The target is a bacterial AbiEi antitoxin C-terminal domain-containing protein, possibly a single domain of it. The site spans helices, strands and loops, and mixes arginines and histidines with nonpolar side chains and exposed backbone.

Target sequence: MSRQTDLAGLETLALEQSGYFDRHDALARGITDALLRYHTRTGRFERMLPGVYRLHAAPIGPYDEYLLAWVWTNYRGAISHESALALYELGDVLPARMQVTVPRPFHRTSAPFQVHLAPLPEDEVRMYRGVRVTAPARTIVDAAASGTDPTQIHRAVHDALARGLVDPDTLRAASVRHSNQYVRNVRRLIEEAVGGAIPGTR

Starting minibinder, 78 residues: MTIEEVLKIFKKNEDGQGKKVVIEGDWDDLLMDPDDEYDGEVEGDSIVLKHKDFDVSFIFTAKEVEEFLDEGIVKVLD

All structures here are models, and every statement about binding is a prediction drawn from the modeled interface, not a measurement. Each step mutates the baseline, the best design so far, and is compared with it. Target residues are marked as such; all others are the binder's.

Initially, the binder's acidic loop at 26–36 lies against target R23, H24 and R47. Its fourth strand pairs with the backbone of target H107 and T109, while H51, F54 and V56 gather around target P50.

## Step 1: D26W/D28Q

The pair is predicted to be neutral. W26 trades a salt bridge to target R23 for packing against target R23 and H24, and Q28 loses a backbone hydrogen bond to target H24. The new packing may offset the lost polar contacts.

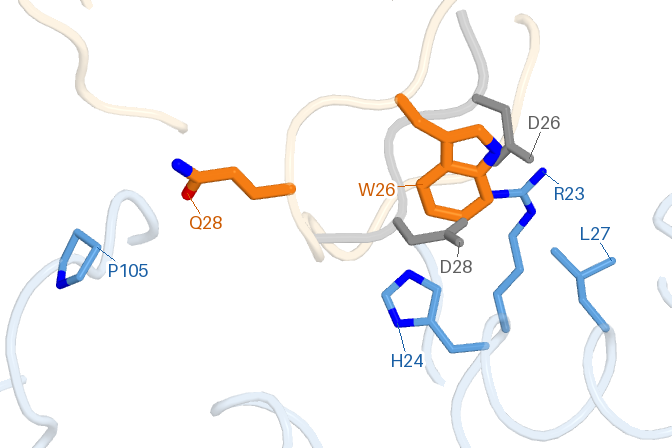
D26W/D28Q near target R23, H24 and P105, with old side chains in gray, new ones in orange and target residues in blue. Here and below, any dashes link polar atoms that lie close in one sampled model; the description keeps to bonds found in a majority of the models.

## Step 2: H51Y/F60N

These mutations are predicted to impair binding severely. H51 had rested on target P50, and F60 on target H107. The mutant cannot be placed reliably, so neither its contacts nor the responsible mutation can be identified.

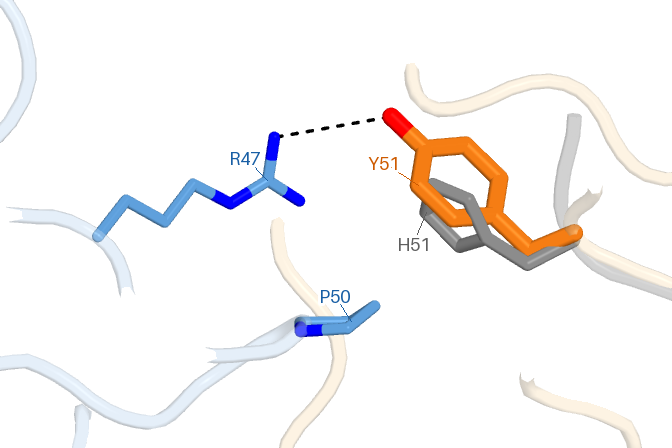
H51Y with target R47 and P50.

## Step 3: L30Y/D36M/D55Y

Predicted affinity is far lower. In the baseline, L30 contacts target H107, D36 pairs with target R47, and D55 hydrogen-bonds to target S110 and A111. Methionine cannot form D36's salt bridge, but without a dependable model of the complex the cause stays open.

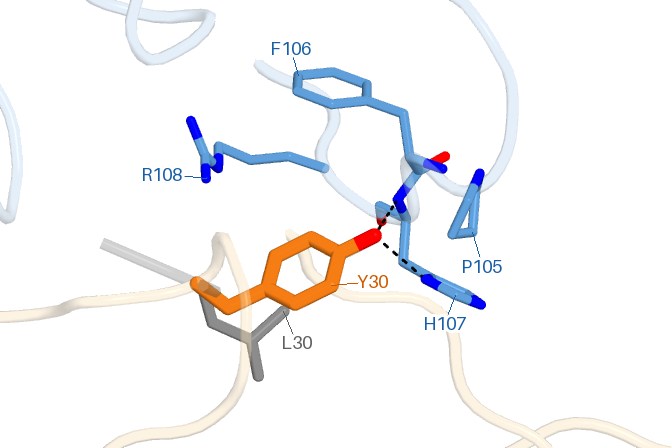
L30Y beside target P105, F106, H107 and R108.

## Step 4: D33K

D33K is predicted to weaken binding. The binder's aspartate forms a salt bridge with target R47 and hydrogen bonds to target Y53 and the backbone of target G51. Lysine loses all of these and only grazes target R23. This arginine-flanked spot apparently suits a carboxylate, even with the target's own D33 nearby.

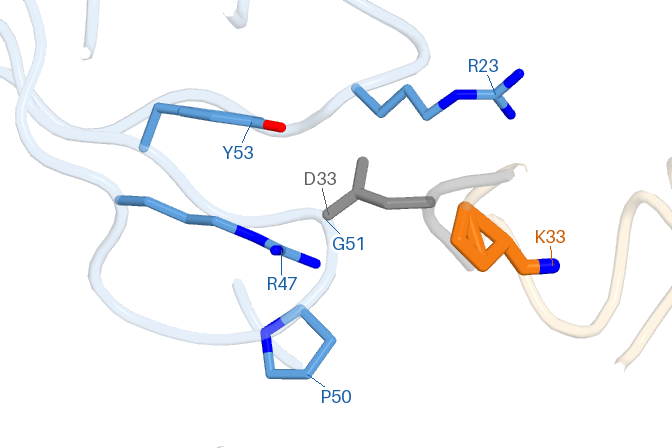
D33K among target R23, R47, G51 and Y53.

## Step 5: S57R

Predicted affinity is about the same. Serine and arginine make the same backbone hydrogen bond with target T109, which probably explains why the side chain matters little.

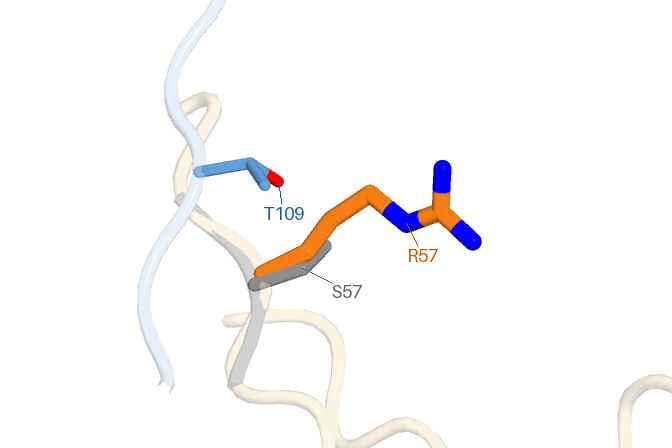
S57R next to target T109.

## Step 6: L31E/D55Y/F58Q

This variant ranks level with the baseline. E31 gives up leucine's packing on target D22, H24, G51 and N74 but gains a salt bridge to target R76. Y55 keeps its backbone bond to target S110 while losing target A111, and Q58 still lies against target R108. Gains and losses may cancel.

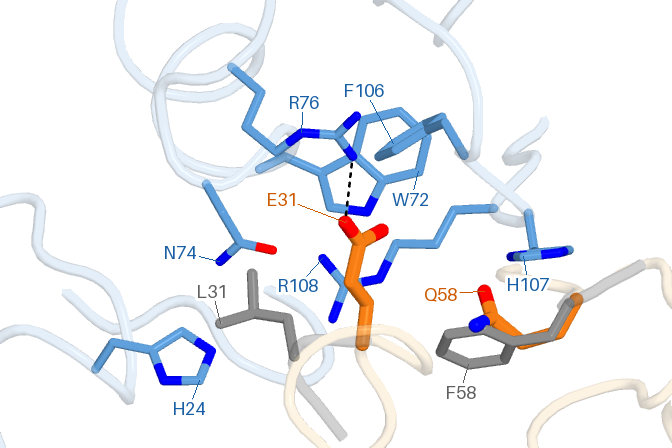
L31E/F58Q with target H24, N74, R76, F106 and R108.

## Step 7: D28M/L31R/E64P

Together these are predicted to leave binding essentially unchanged. M28 replaces a hydrogen bond with packing on target H24 and L27. R31 pairs with target D22 but sits near the like charge of target R108, and P64 loses a marginal contact with target H107. Position 31 thus seems to accommodate either charge.

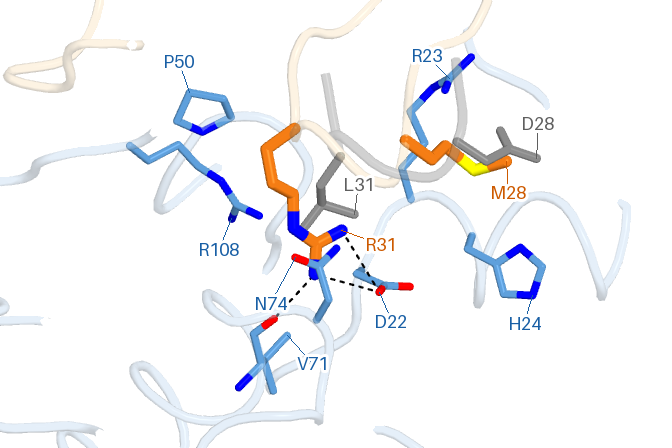
D28M/L31R with target D22, H24, N74 and R108.

## Step 8: D29L/D55W

The predicted effect is neutral. L29 loses the backbone hydrogen bond to target N74, whereas W55 preserves the contacts with target S110 and A111. Position 55 bonds through its backbone, which may be why it accepts a bulky ring.

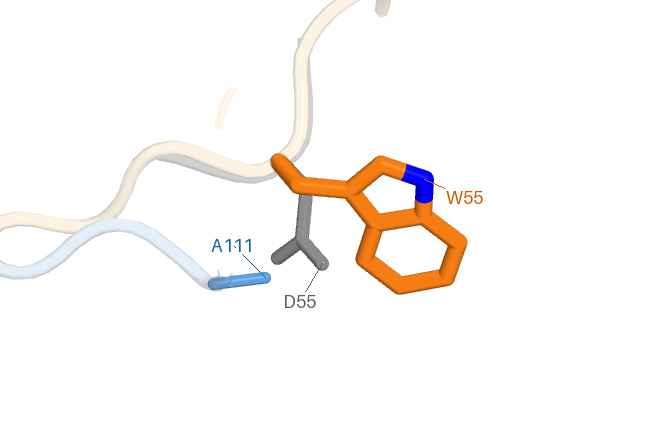
D55W beside target A111.

## Step 9: L31T/F58Y/I59T

The combination is predicted to strengthen binding and becomes the baseline. Threonine at 31 replaces leucine's broad packing with hydrogen bonds to target H24 and N74, plus packing on target R23 and H24. Nearby, D29 gains a salt bridge to target R76. Y58 stays against target R108, and T59 keeps the backbone pairing with target H107 but stops packing on target T109. The added polar contacts may help, though no mutation is isolated.

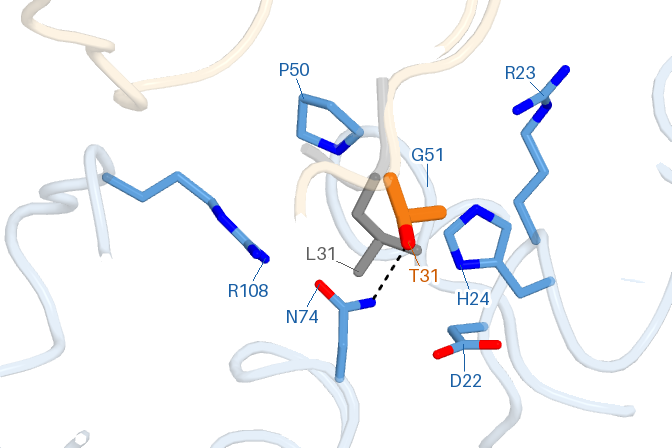
L31T among target D22, R23, H24, N74 and R108.

## Step 10: D33N/D36F/E64L

This set is predicted to be strongly deleterious. N33 retains only the hydrogen bond to target Y53, and F36 merely packs on target R47, so both salt bridges to that arginine disappear. L64 also loses the hydrogen bond that E64 now makes to target H107. As in step 4, removing acid near target R47 is a likely cause; a new salt bridge from D35 to target R37 does not compensate.

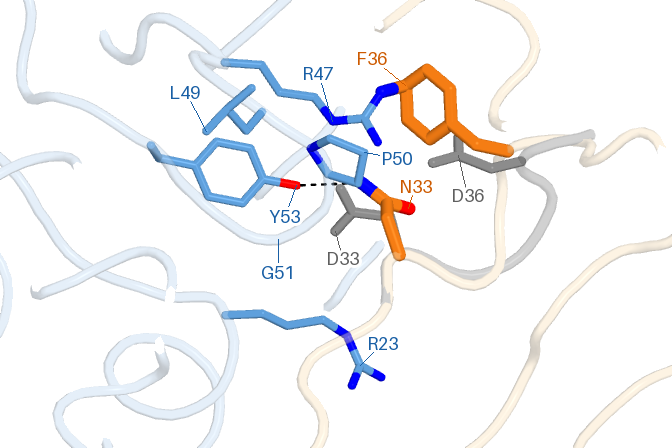
D33N/D36F with target R47, G51 and Y53.

## Step 11: L30H/T31V/D35E

No real change in affinity is predicted. H30 gains packing on target H107, and E35 loses a faint contact with target R37. V31 still packs on target R23 and H24 and bonds to target R108 through its backbone. Threonine's hydroxyl therefore looks dispensable in this combination.

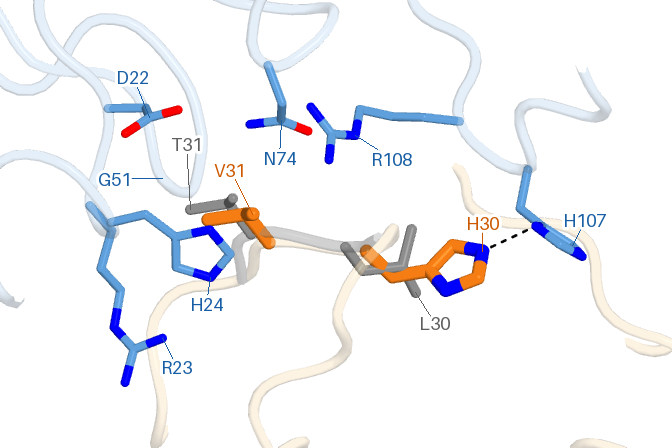
L30H/T31V with target R23, H24, N74, H107 and R108.

## Step 12: F54L/E64H

The double mutant ranks lower. L54 keeps phenylalanine's contacts with target R47, L49 and P50 but no longer reaches target M48. H64 loses the hydrogen bond to target H107 and hardly contacts it. Either loss could contribute.

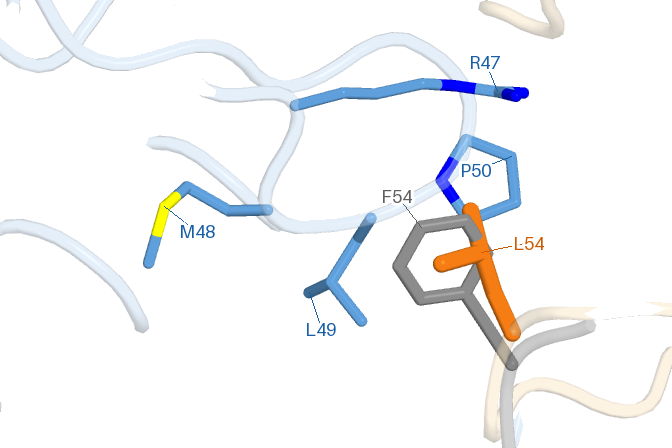
F54L against target R47, M48, L49 and P50.

## Step 13: T31L/P34V

These mutations are predicted to be neutral. L31 exchanges threonine's hydrogen bonds for packing on target D22, N74 and R108. V34 keeps contact with target D33 but not target R23, and D35 gains a salt bridge to target R37. Restoring leucine at no net cost cautions against crediting step 9 to T31 alone.

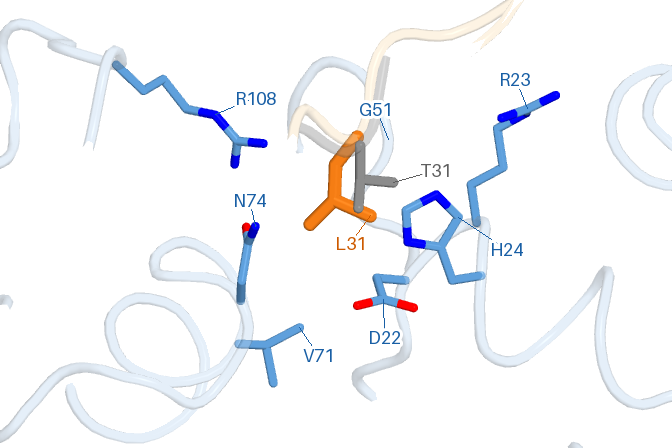
T31L with target D22, H24, N74 and R108.

## Step 14: F54M/S57D/F60Y

Predicted binding holds steady. D57 keeps the backbone bond to target T109, and Y60 still packs on target H107. M54 loses target M48 just as L54 did, which hints that the drop in step 12 owes more to E64H, although the accompanying mutations differ.

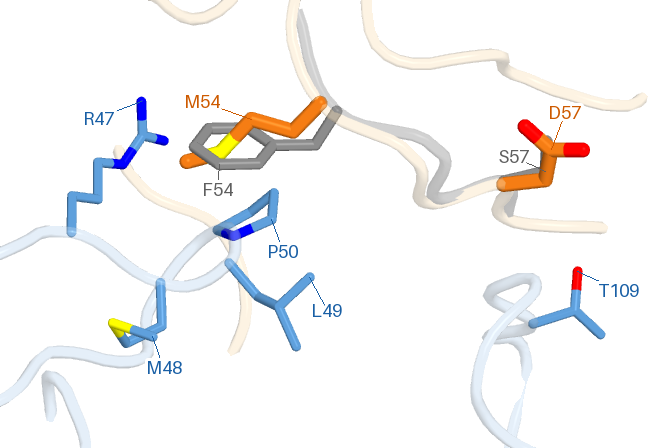
F54M/S57D with target R47, M48, L49, P50 and T109.

## Step 15: V56D

V56D is predicted to improve binding and is carried forward. Valine only packs on target P50. Aspartate keeps that contact and adds a salt bridge to target R108 and hydrogen bonds to target W72 and S110. The gain belongs to this one mutation, probably because a similarly sized carboxylate satisfies polar groups that valine leaves unpaired.

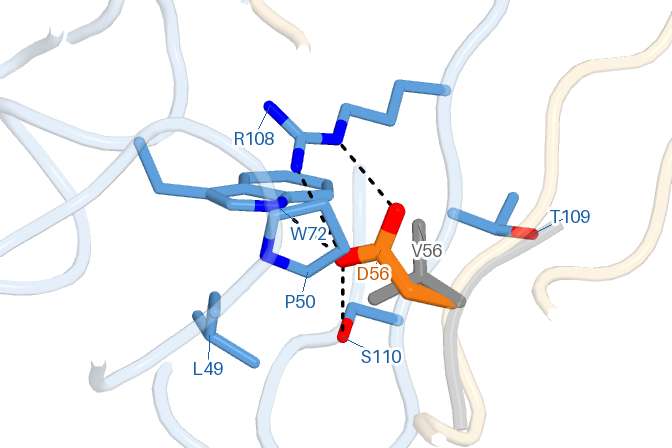
V56D among target P50, W72, R108 and S110.

## Step 16: F60L/F68I

Predicted affinity is higher, and this design becomes the baseline. L60 packs on target H107 as phenylalanine did, and position 68 has no lasting target contact before or after, so the direct contacts do not explain the gain. The loop may settle differently: W27 now packs on target H107, and D28 gains packing on target P105 and a salt bridge to target R76.

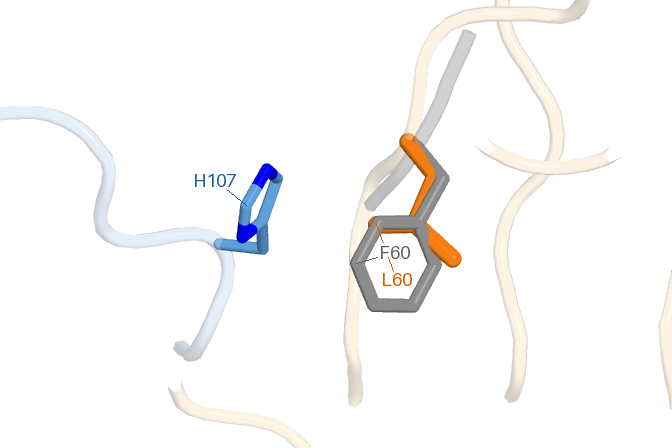
F60L beside target H107.

## Step 17: W27S/D28Y/Y38L

The three mutations are predicted to impair binding. S27 loses tryptophan's packing on target H107. Y28 loses both the salt bridge to target R76 and the packing on target P105 and H107, while L38 drops a slight contact with target P50. The loop losses are the likelier cause. Earlier replacements of D28 were tolerated, but in a baseline where it lacked this salt bridge.

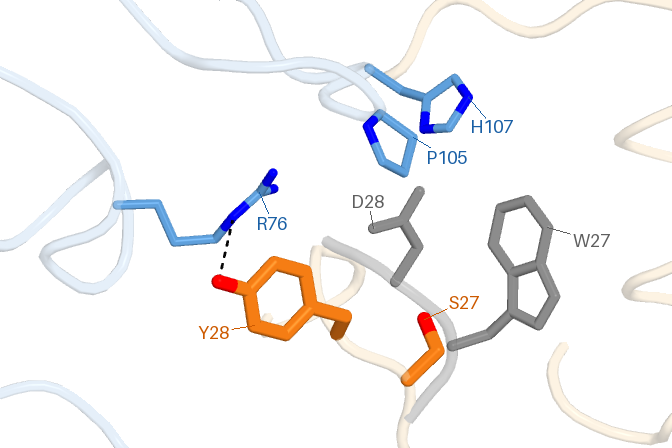
W27S/D28Y with target R76, P105 and H107.

## What the target wants

The best design is that of step 16, carrying L31T/V56D/F58Y/I59T/F60L/F68I. It ranks far above the start, and its interface is modeled with confidence.

Final sequence: MTIEEVLKIFKKNEDGQGKKVVIEGDWDDLTMDPDDEYDGEVEGDSIVLKHKDFDDSYTLTAKEVEEILDEGIVKVLD

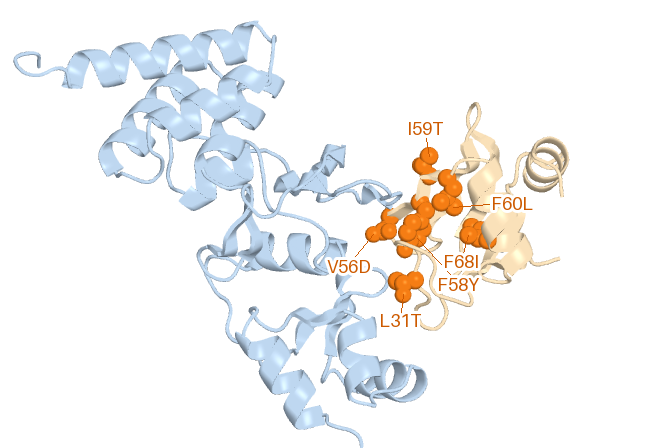
The final complex, with the target in pale blue, the binder in pale orange and side chains that differ from the start as orange spheres.

The predictions favor acidic side chains facing the target's arginines. The clearest cases, each tested alone, are binder D33 at target R47, G51 and Y53, and D56 at target R108, W72 and S110. D36, D28, D35 and D26 add salt bridges to target R47, R76, R37 and R23, respectively, though their individual value is less certain and D26 appears replaceable.

The models also favor keeping the backbone pairing of positions 55, 57 and 59 with target A111, T109 and H107. Around target H107 they favor bulky or nonpolar packing from W27 and L60, plus a hydrogen bond from E64. At target P50 they favor retaining H51 and a large hydrophobic residue at 54. Positions 31, 55 and 57 accept varied side chains.

The changes to avoid, by these predictions, are a positive charge at 33, stripping the acids that face target R47, and removing contacts around target H107 and R76. H51Y/F60N and L30Y/D36M/D55Y are also strongly disfavored as combinations.